# A minibinder at the proline loop of VapC

A proline sits in a loop just past the end of a helix in the bacterial ribonuclease VapC, with arginines, leucines and exposed backbone around it. This surface is the target of an 82-residue minibinder. All structures here, and every gain or loss in binding, are computational predictions that no measurement has confirmed.

Target sequence: MSDLLVDTDVLVDHLRGARRLDVAGRAASYSTITRCELFAGRATDEDRVRRLLAPFRELAVDRAVAERAGRIRRETGLRTPDALIAATAVEHGLALLTRNRAEFGRVAGLRMADLAGS

Starting binder: NILDLKLDPNSPETLELLKKIGIALLEAYKPESANPEGVERLIEELKNAKSVKEAAQIAEDFAEIAGEFEIAEWLHRQFGRQ

Here is the predicted structure of the unmutated complex.
């Protein structure tokens, strides 16, 4: 099983109690874009977000990620935050764990992780 | 049994139980983590926690991550939306 990049929506669903976050057996990373989106929440418990993210690896948007995201956006029409997340996964060889499989499925070279449960 | 316990949120025993649960979950997760130093820092934070809310939230979040969903649901019923 591939190591993961966990998308923002999966973490939001966890924080809201709406769906299980299941990374079992896989090393998990997240983008600084995801940190930004979690902190943008209207009623965000910032200390909880910091603690939730602490055991995962944070991946910054560097030049290579930014340039790939631009190409992804041009080729797929993804909005910039999603294009940056997809580019992070591709640049780091990670499988993306997201509920938004239809949108990200348009990205060439992006591997999609299986969601837990059926 | 532990999952049958009524937990007093103001009891020092409740805080210590939550710490033990959370530490055990984080230790079990650490070998799979892409950031084991972050896991260790969170373990130390939990050891020093003075708040049932903080300890319960850590334990619940990491029960889910460790795949201990029955524990996570039990914690949510006791302390969710603190």
């Amino acid at each position: 099983m591939s190591d993961l990049l966990v998308d923002t929506d999966v973490l939001v669903d966890h924080l809201r109690g709406a769906r299980r976050l299941d990374v079992a057996g896989r090393a998990a990373s997240y983008s600084t874009i995801t940190r930004c989106e979690l902190f943008a929440g209207r009623a965000t418990d910032e200390d909880r977000v910091r603690r939730l993210l602490a055991p995962f690896r944070e991946l910054a948007v560097d030049r290579a990620v930014a340039e790939r995201a631009g190409r992804i956006r041009r080729e797929t029409g993804l909005r910039t935050p999603d294009a940056l997340i997809a580019a992070t996964a591709v640049e780091h060889g990670l499988a993306l764990l997201t509920r938004n499989r239809a949108e990200f499925g348009r990205v060439a070279g992006l591997r999609m992780a299986d969601l837990a449960g059926s | 049994n532990i999952l049958d316990l009524k937990l007093d949120p103001n009891s020092p025993e409740t805080l210590e139980l939550l710490k033990k649960i959370g530490i055990a979950l984080l230790e079990a997760y650490k070998p799979e983590s892409a950031n084991p130093e972050g896991v260790e820092r969170l373990i130390e934070e939990l050891k020093n926690a003075k708040s049932v809310k903080e300890a319960a939230q850590i334990a619940e979040d990491f029960a889910e991550i460790a795949g201990e969903f029955e524990i996570a649901e039990w914690l949510h019923r006791q302390f969710g939306r603190q």

Each step makes one mutation in the parent sequence, the best binder up to that point, and is judged against it. Mutated positions always belong to the binder.

## The rim and the central helices

Step 1 changes Phe69 to His in helix 4, where the phenyl ring rests against target Arg20 and Asp22. Predicted binding is about the same, and Phe69 stays. The histidine lies against target Arg20 and hydrogen-bonds to it but gives up Asp22, so one contact may simply offset the other.

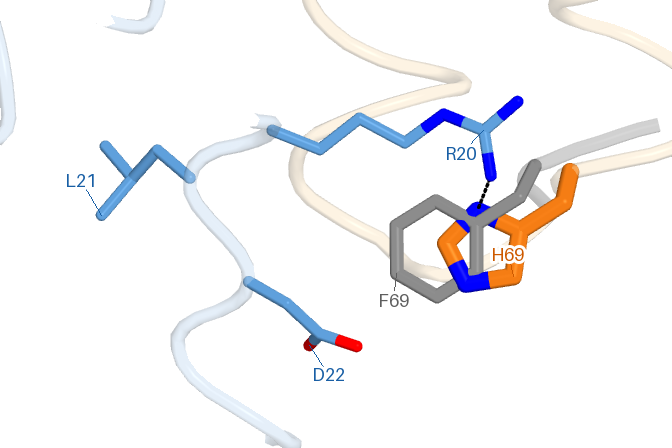
Phe69 to His, with the old side chain in gray, the new one in orange, and target Arg20, Leu21 and Asp22 in blue. Throughout, dashed lines are the polar contacts of just the one model drawn; the discussion ignores those that don't recur across predictions.

Step 2 takes Phe62 to Ala in helix 3, removing a ring that contacts target Leu52 and Pro55. The result is a predicted gain, and Ala62 enters the parent sequence. Alanine has no lasting contact with the target, but binder Tyr29 now meets target Gly25 and hydrogen-bonds to the Arg26 backbone, while binder Ile65 forms a main-chain hydrogen bond with target Gly25. Some packing on target Phe56, His14 and Asp22 is lost. Removing the bulky ring plausibly lets the binder settle against the target's Gly25 loop.

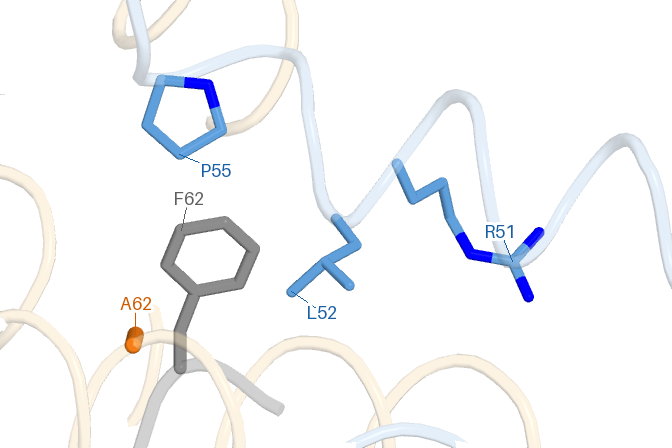
Phe62 to Ala, beside target Arg51, Leu52 and Pro55.

In step 3 the mutation is Leu42 to Gln, at a helix 2 position that leans on target Arg51 and Pro55. The prediction hardly moves, so Leu42 is kept. Glutamine hydrogen-bonds to the backbone of target Arg51, and binder Glu54 comes against that arginine as binder Glu45 loses its salt bridge to it. The exchange appears roughly even.

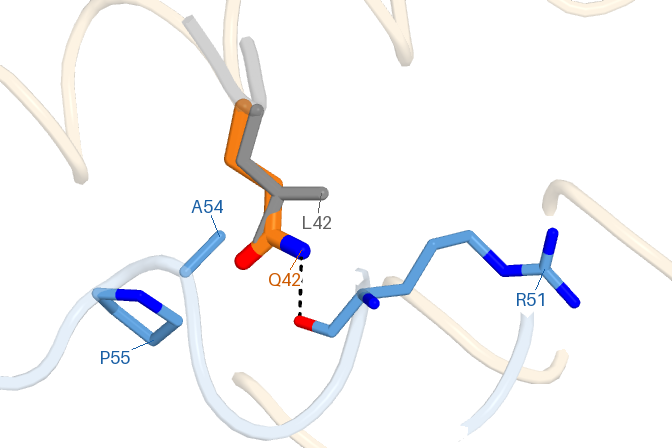
Leu42 to Gln, with target Arg51, Ala54 and Pro55.

Step 4 changes Asp61 to Arg in helix 3. The aspartate has a hydrogen bond to target His14 and a salt bridge with target Arg48. A large predicted loss follows, and Asp61 remains. The variant cannot be placed reliably on the target, so its contacts are unknown. A long, positive side chain would probably be repelled by the arginine that the aspartate pairs with.

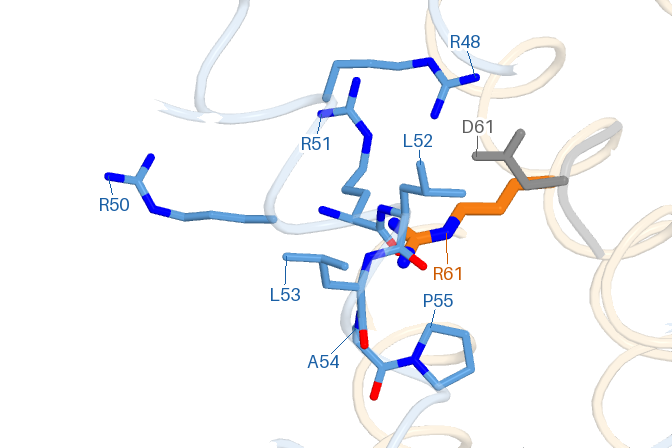
Asp61 to Arg, with the variant overlaid on the parent's pose near target Arg48, Arg51, Leu52 and Pro55.

## Along the target's Pro55 and Gly25 loops

Step 5 turns Gly38 to Leu in helix 2, where glycine only grazes target Ala54 and Pro55. The predicted loss is large, and the mutation is dropped. No dependable bound arrangement emerges. The helix likely passes so close to the target here that a leucine has no room.

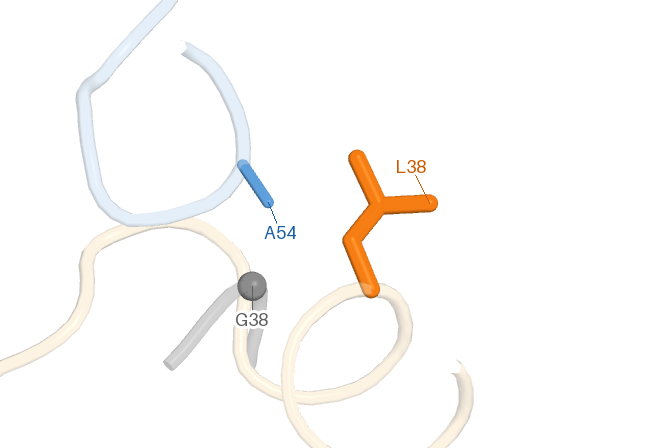
Gly38 to Leu, next to target Ala54.

Step 6 changes Ser33 to Glu in the loop after helix 1, where serine hydrogen-bonds to the backbone of target Pro55. This brings a large predicted loss, and Ser33 is retained. Glutamate merely brushes the proline. A serine hydroxyl can donate a hydrogen bond to a backbone carbonyl and a charged carboxylate cannot, which probably accounts for the cost.

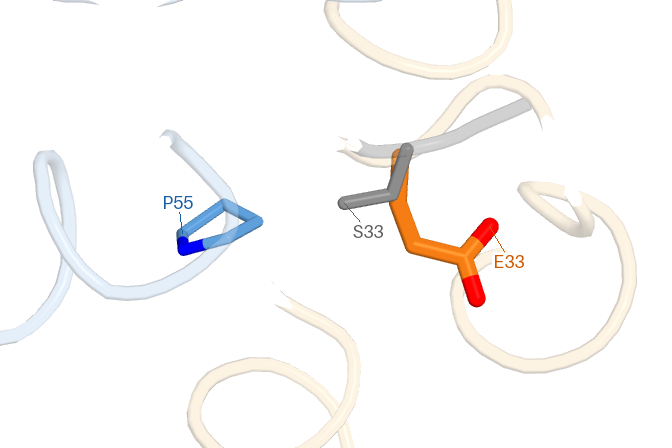
Ser33 to Glu, beside target Pro55.

Step 7 takes Glu32 to Ile in helix 1, where glutamate makes only glancing contact with target Gly25 and Ala27. Binding shows a predicted gain, so Ile32 joins Ala62 in the parent sequence. The isoleucine rests against target Arg26. Arginine has a hydrocarbon stretch beneath its charged tip, and a compact nonpolar neighbor may use that surface better than a mobile glutamate does.

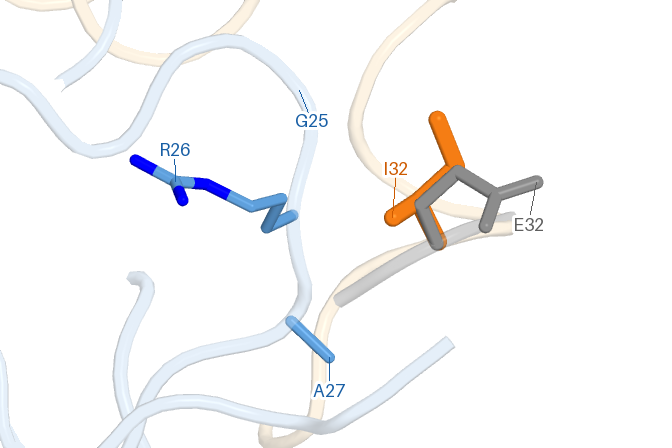
Glu32 to Ile, with target Gly25, Arg26 and Ala27.

Step 8 changes Gly38 to Ile, with the glycine now just within reach of target Ala54. The outcome is a large predicted loss, and glycine stays. As with leucine, the model finds no trustworthy placement. Two differently shaped bulky side chains faring alike suggests a lack of space, although smaller replacements are untested.

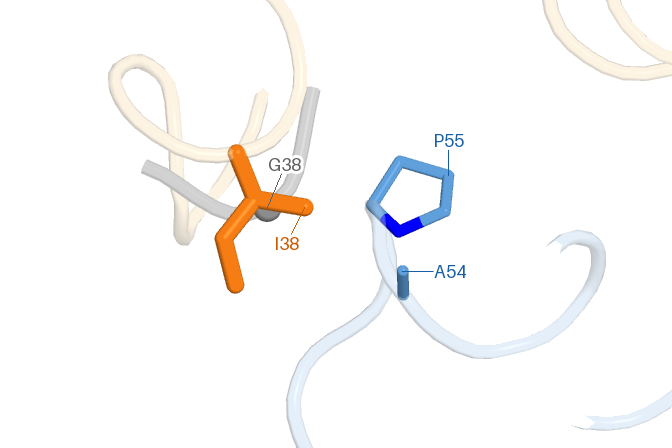
Gly38 to Ile, near target Ala54 and Pro55.

Step 9 shortens Glu45 to Asp in helix 2, where glutamate lies along target Arg51 and forms a salt bridge with it. The mutation is predicted to be neutral and is not carried forward. Aspartate keeps no regular contact with the target, so this salt bridge seems dispensable, perhaps because other binder residues also engage the arginine.

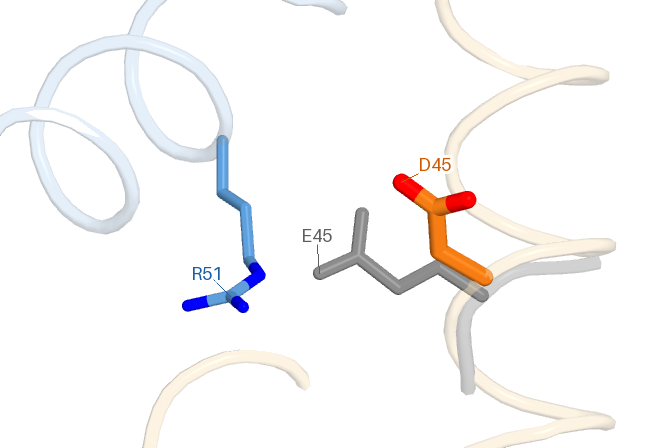
Glu45 to Asp, opposite target Arg51.

In step 10 the mutation is Tyr29 to Gln in helix 1. The tyrosine touches target Gly25 and Pro55 and hydrogen-bonds to the backbone of target Arg26. A predicted loss results, leaving Tyr29 in place. Glutamine holds none of these contacts, and the binder shifts. Its Ala34 and Asn35 gain main-chain hydrogen bonds with target Pro55, while its Ile32, Leu42 and Glu45 each lose packing. The aromatic side chain probably sets the binder's position by spanning the two target loops.

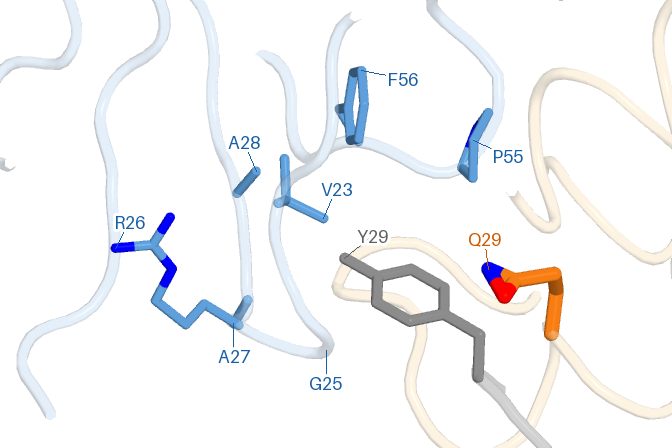
Tyr29 to Gln, among target Gly25, Arg26, Pro55 and Phe56.

## Helices 3 and 4 of the binder

Step 11 changes Phe69 to Leu. In the current parent sequence, the ring contacts target Arg20, Ala24 and Ala116. Neither a gain nor a loss is predicted, and Phe69 is kept. Leucine only skims target Arg20, which suggests that the ring's contacts at this rim contribute little.

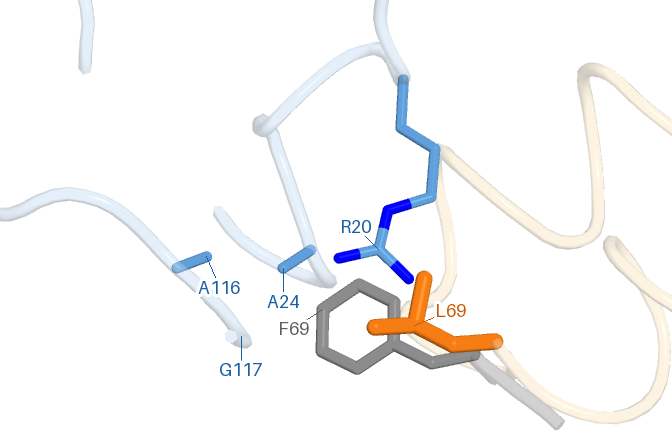
Phe69 to Leu, with target Arg20, Ala24, Ala116 and Gly117.

Step 12 takes Asp61 to Pro, replacing the carboxylate that links target His14 and Arg48. It gives a predicted loss and is set aside. Proline sits against target His14, and binder Ile65 picks up target Val23, but the hydrogen bond and salt bridge are gone. Their absence is the likely cause, and proline may also strain helix 3.

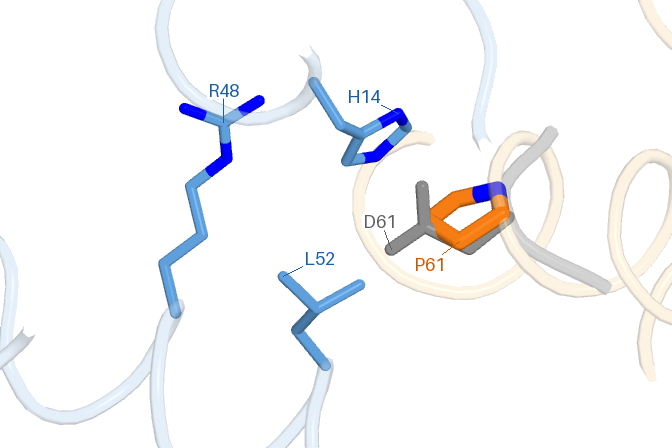
Asp61 to Pro, beside target His14, Arg48 and Leu52.

Step 13 changes Ile65 to Asn in helix 3. Isoleucine nestles against target Leu21 and Phe56, and its main chain hydrogen-bonds to that of target Gly25. The prediction is a large loss, so Ile65 stays. Asparagine instead contacts target Leu52 and bonds to its backbone. Binder Asn35 and Leu42 gain contacts at target Pro55 and Ala54, while binder Tyr29 and Ile32 lose theirs at target Gly25 and Arg26. A polar amide seems a poor match for the hydrophobic patch, and leaving that patch may loosen the hold on the adjoining loop.

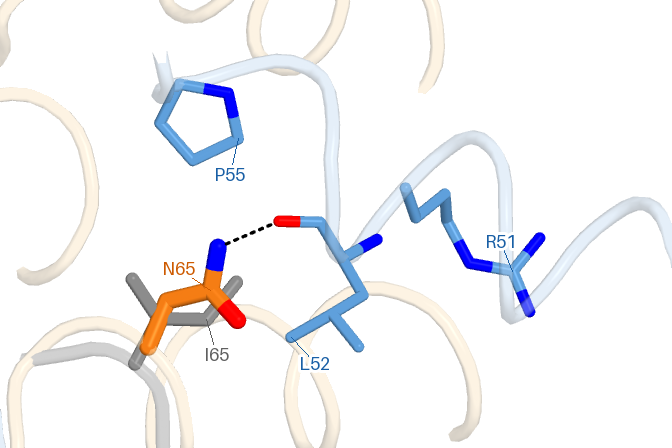
Ile65 to Asn, with the parent binder overlaid on the new pose near target Arg51, Leu52 and Pro55.

Step 14 turns Asp61 to Gln, putting a neutral amide where the acid meets target His14 and Arg48. There is a large predicted loss, and the parent sequence is unchanged. Glutamine bonds to the backbone of target Arg51 instead. Binder Tyr29 comes off target Pro55, binder Glu45 stops packing against target Arg51, and binder Glu64 loses its bond to the target Leu21 backbone. Arginine, proline and glutamine all lack the negative charge, which points to the carboxylate as the important feature. The contacts do not clearly explain why proline costs the least.

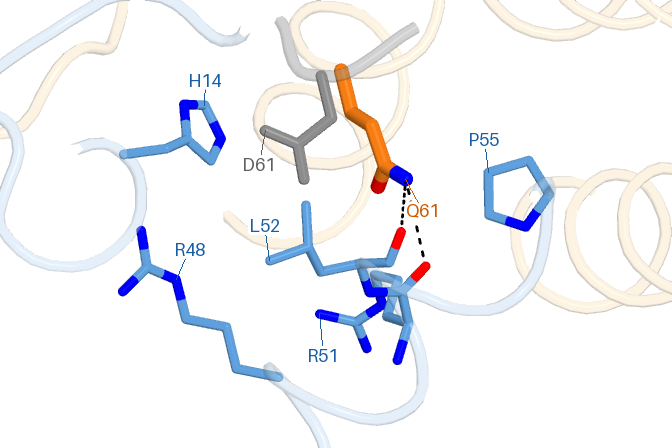
Asp61 to Gln, with target His14, Arg48, Arg51, Leu52 and Pro55.

Step 15 changes Glu64 to Trp in helix 3. Glutamate lies against target Arg20 and hydrogen-bonds to target His14 and the Leu21 backbone. A gain is predicted, and Trp64 is added to the parent sequence. Tryptophan gives up both hydrogen bonds and presses against target His14 and Arg20. Binder Tyr29 also gains packing with target Arg26, as does binder Asp61 with target Leu52. A broad indole ring suits the flat groups of histidine and arginine, and covering them may be worth more than hydrogen bonds that compete with water.

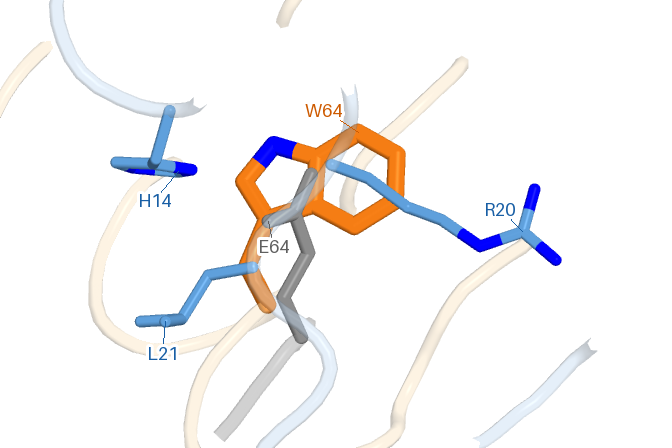
Glu64 to Trp, beside target His14, Arg20 and Leu21.

Step 16 takes Phe69 to Ile, with the ring now resting on target Ala24 alone. Predicted binding holds level, and Phe69 remains. Isoleucine makes no persistent target contact. Together with histidine and leucine, it suggests that little depends on this side chain.

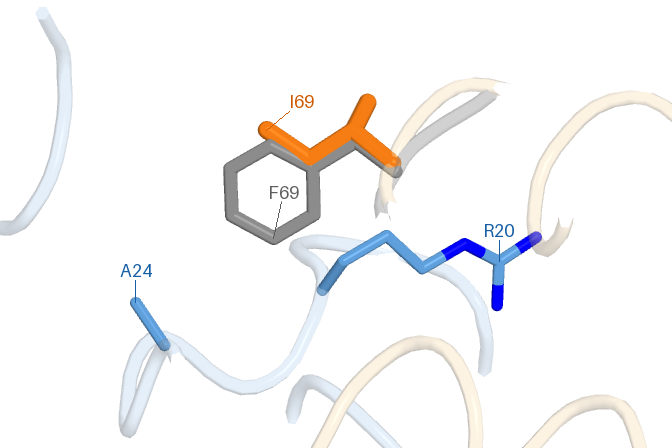
Phe69 to Ile, near target Arg20 and Ala24.

Step 17 changes Gln57 to Glu in helix 3, where glutamine touches target Arg48 and hydrogen-bonds to target Arg51. No appreciable change is predicted, so Gln57 is kept. Glutamate still touches target Arg48 and forms a salt bridge with Arg51, and binder Glu73 gains one with target Arg20. However, the new negative charge also lies near target Asp45, and that repulsion may cancel the benefit.

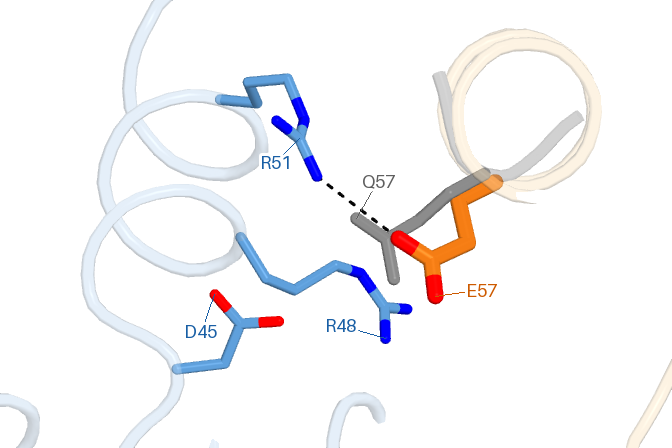
Gln57 to Glu, with target Asp45, Arg48 and Arg51.

## The whole interface

The highest-ranked design carries Phe62 to Ala, Glu32 to Ile and Glu64 to Trp. It shows a large predicted gain over the starting binder, and its interface is modelled with confidence.

Final binder: NILDLKLDPNSPETLELLKKIGIALLEAYKPISANPEGVERLIEELKNAKSVKEAAQIAEDAAWIAGEFEIAEWLHRQFGRQ

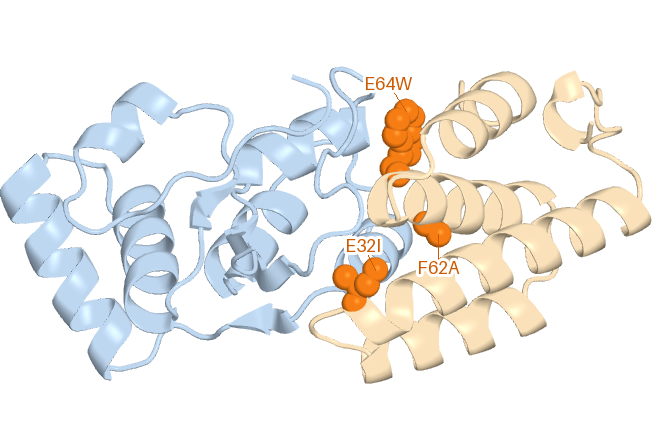
The final complex, with the target in pale blue, the binder in pale orange, and the changed side chains Ile32, Ala62 and Trp64 as orange spheres.

The predictions favor a binder that holds the target's Pro55 and Gly25 loops together with the nearby His14 and Arg48. On helix 3, that means an aspartate at 61 for target His14 and Arg48, a hydrophobic side chain at 65 for target Leu21 and Phe56, and a broad aromatic at 64 over target His14 and Arg20. A small residue is preferred to phenylalanine at 62, even though the ring makes more direct contact. On helix 1 and the following loop, they favor tyrosine at 29 to span the two target loops, a nonpolar side chain at 32 against target Arg26, and a small hydrogen-bond donor at 33 for the target Pro55 backbone.

Binder positions 42, 45, 57 and 69 tolerate the replacements tried, and new polar contacts there bring no predicted gain. The changes to avoid, by these predictions, are bulk at 38, glutamate at 33, a polar amide at 29 or 65, and removal of the carboxylate at 61.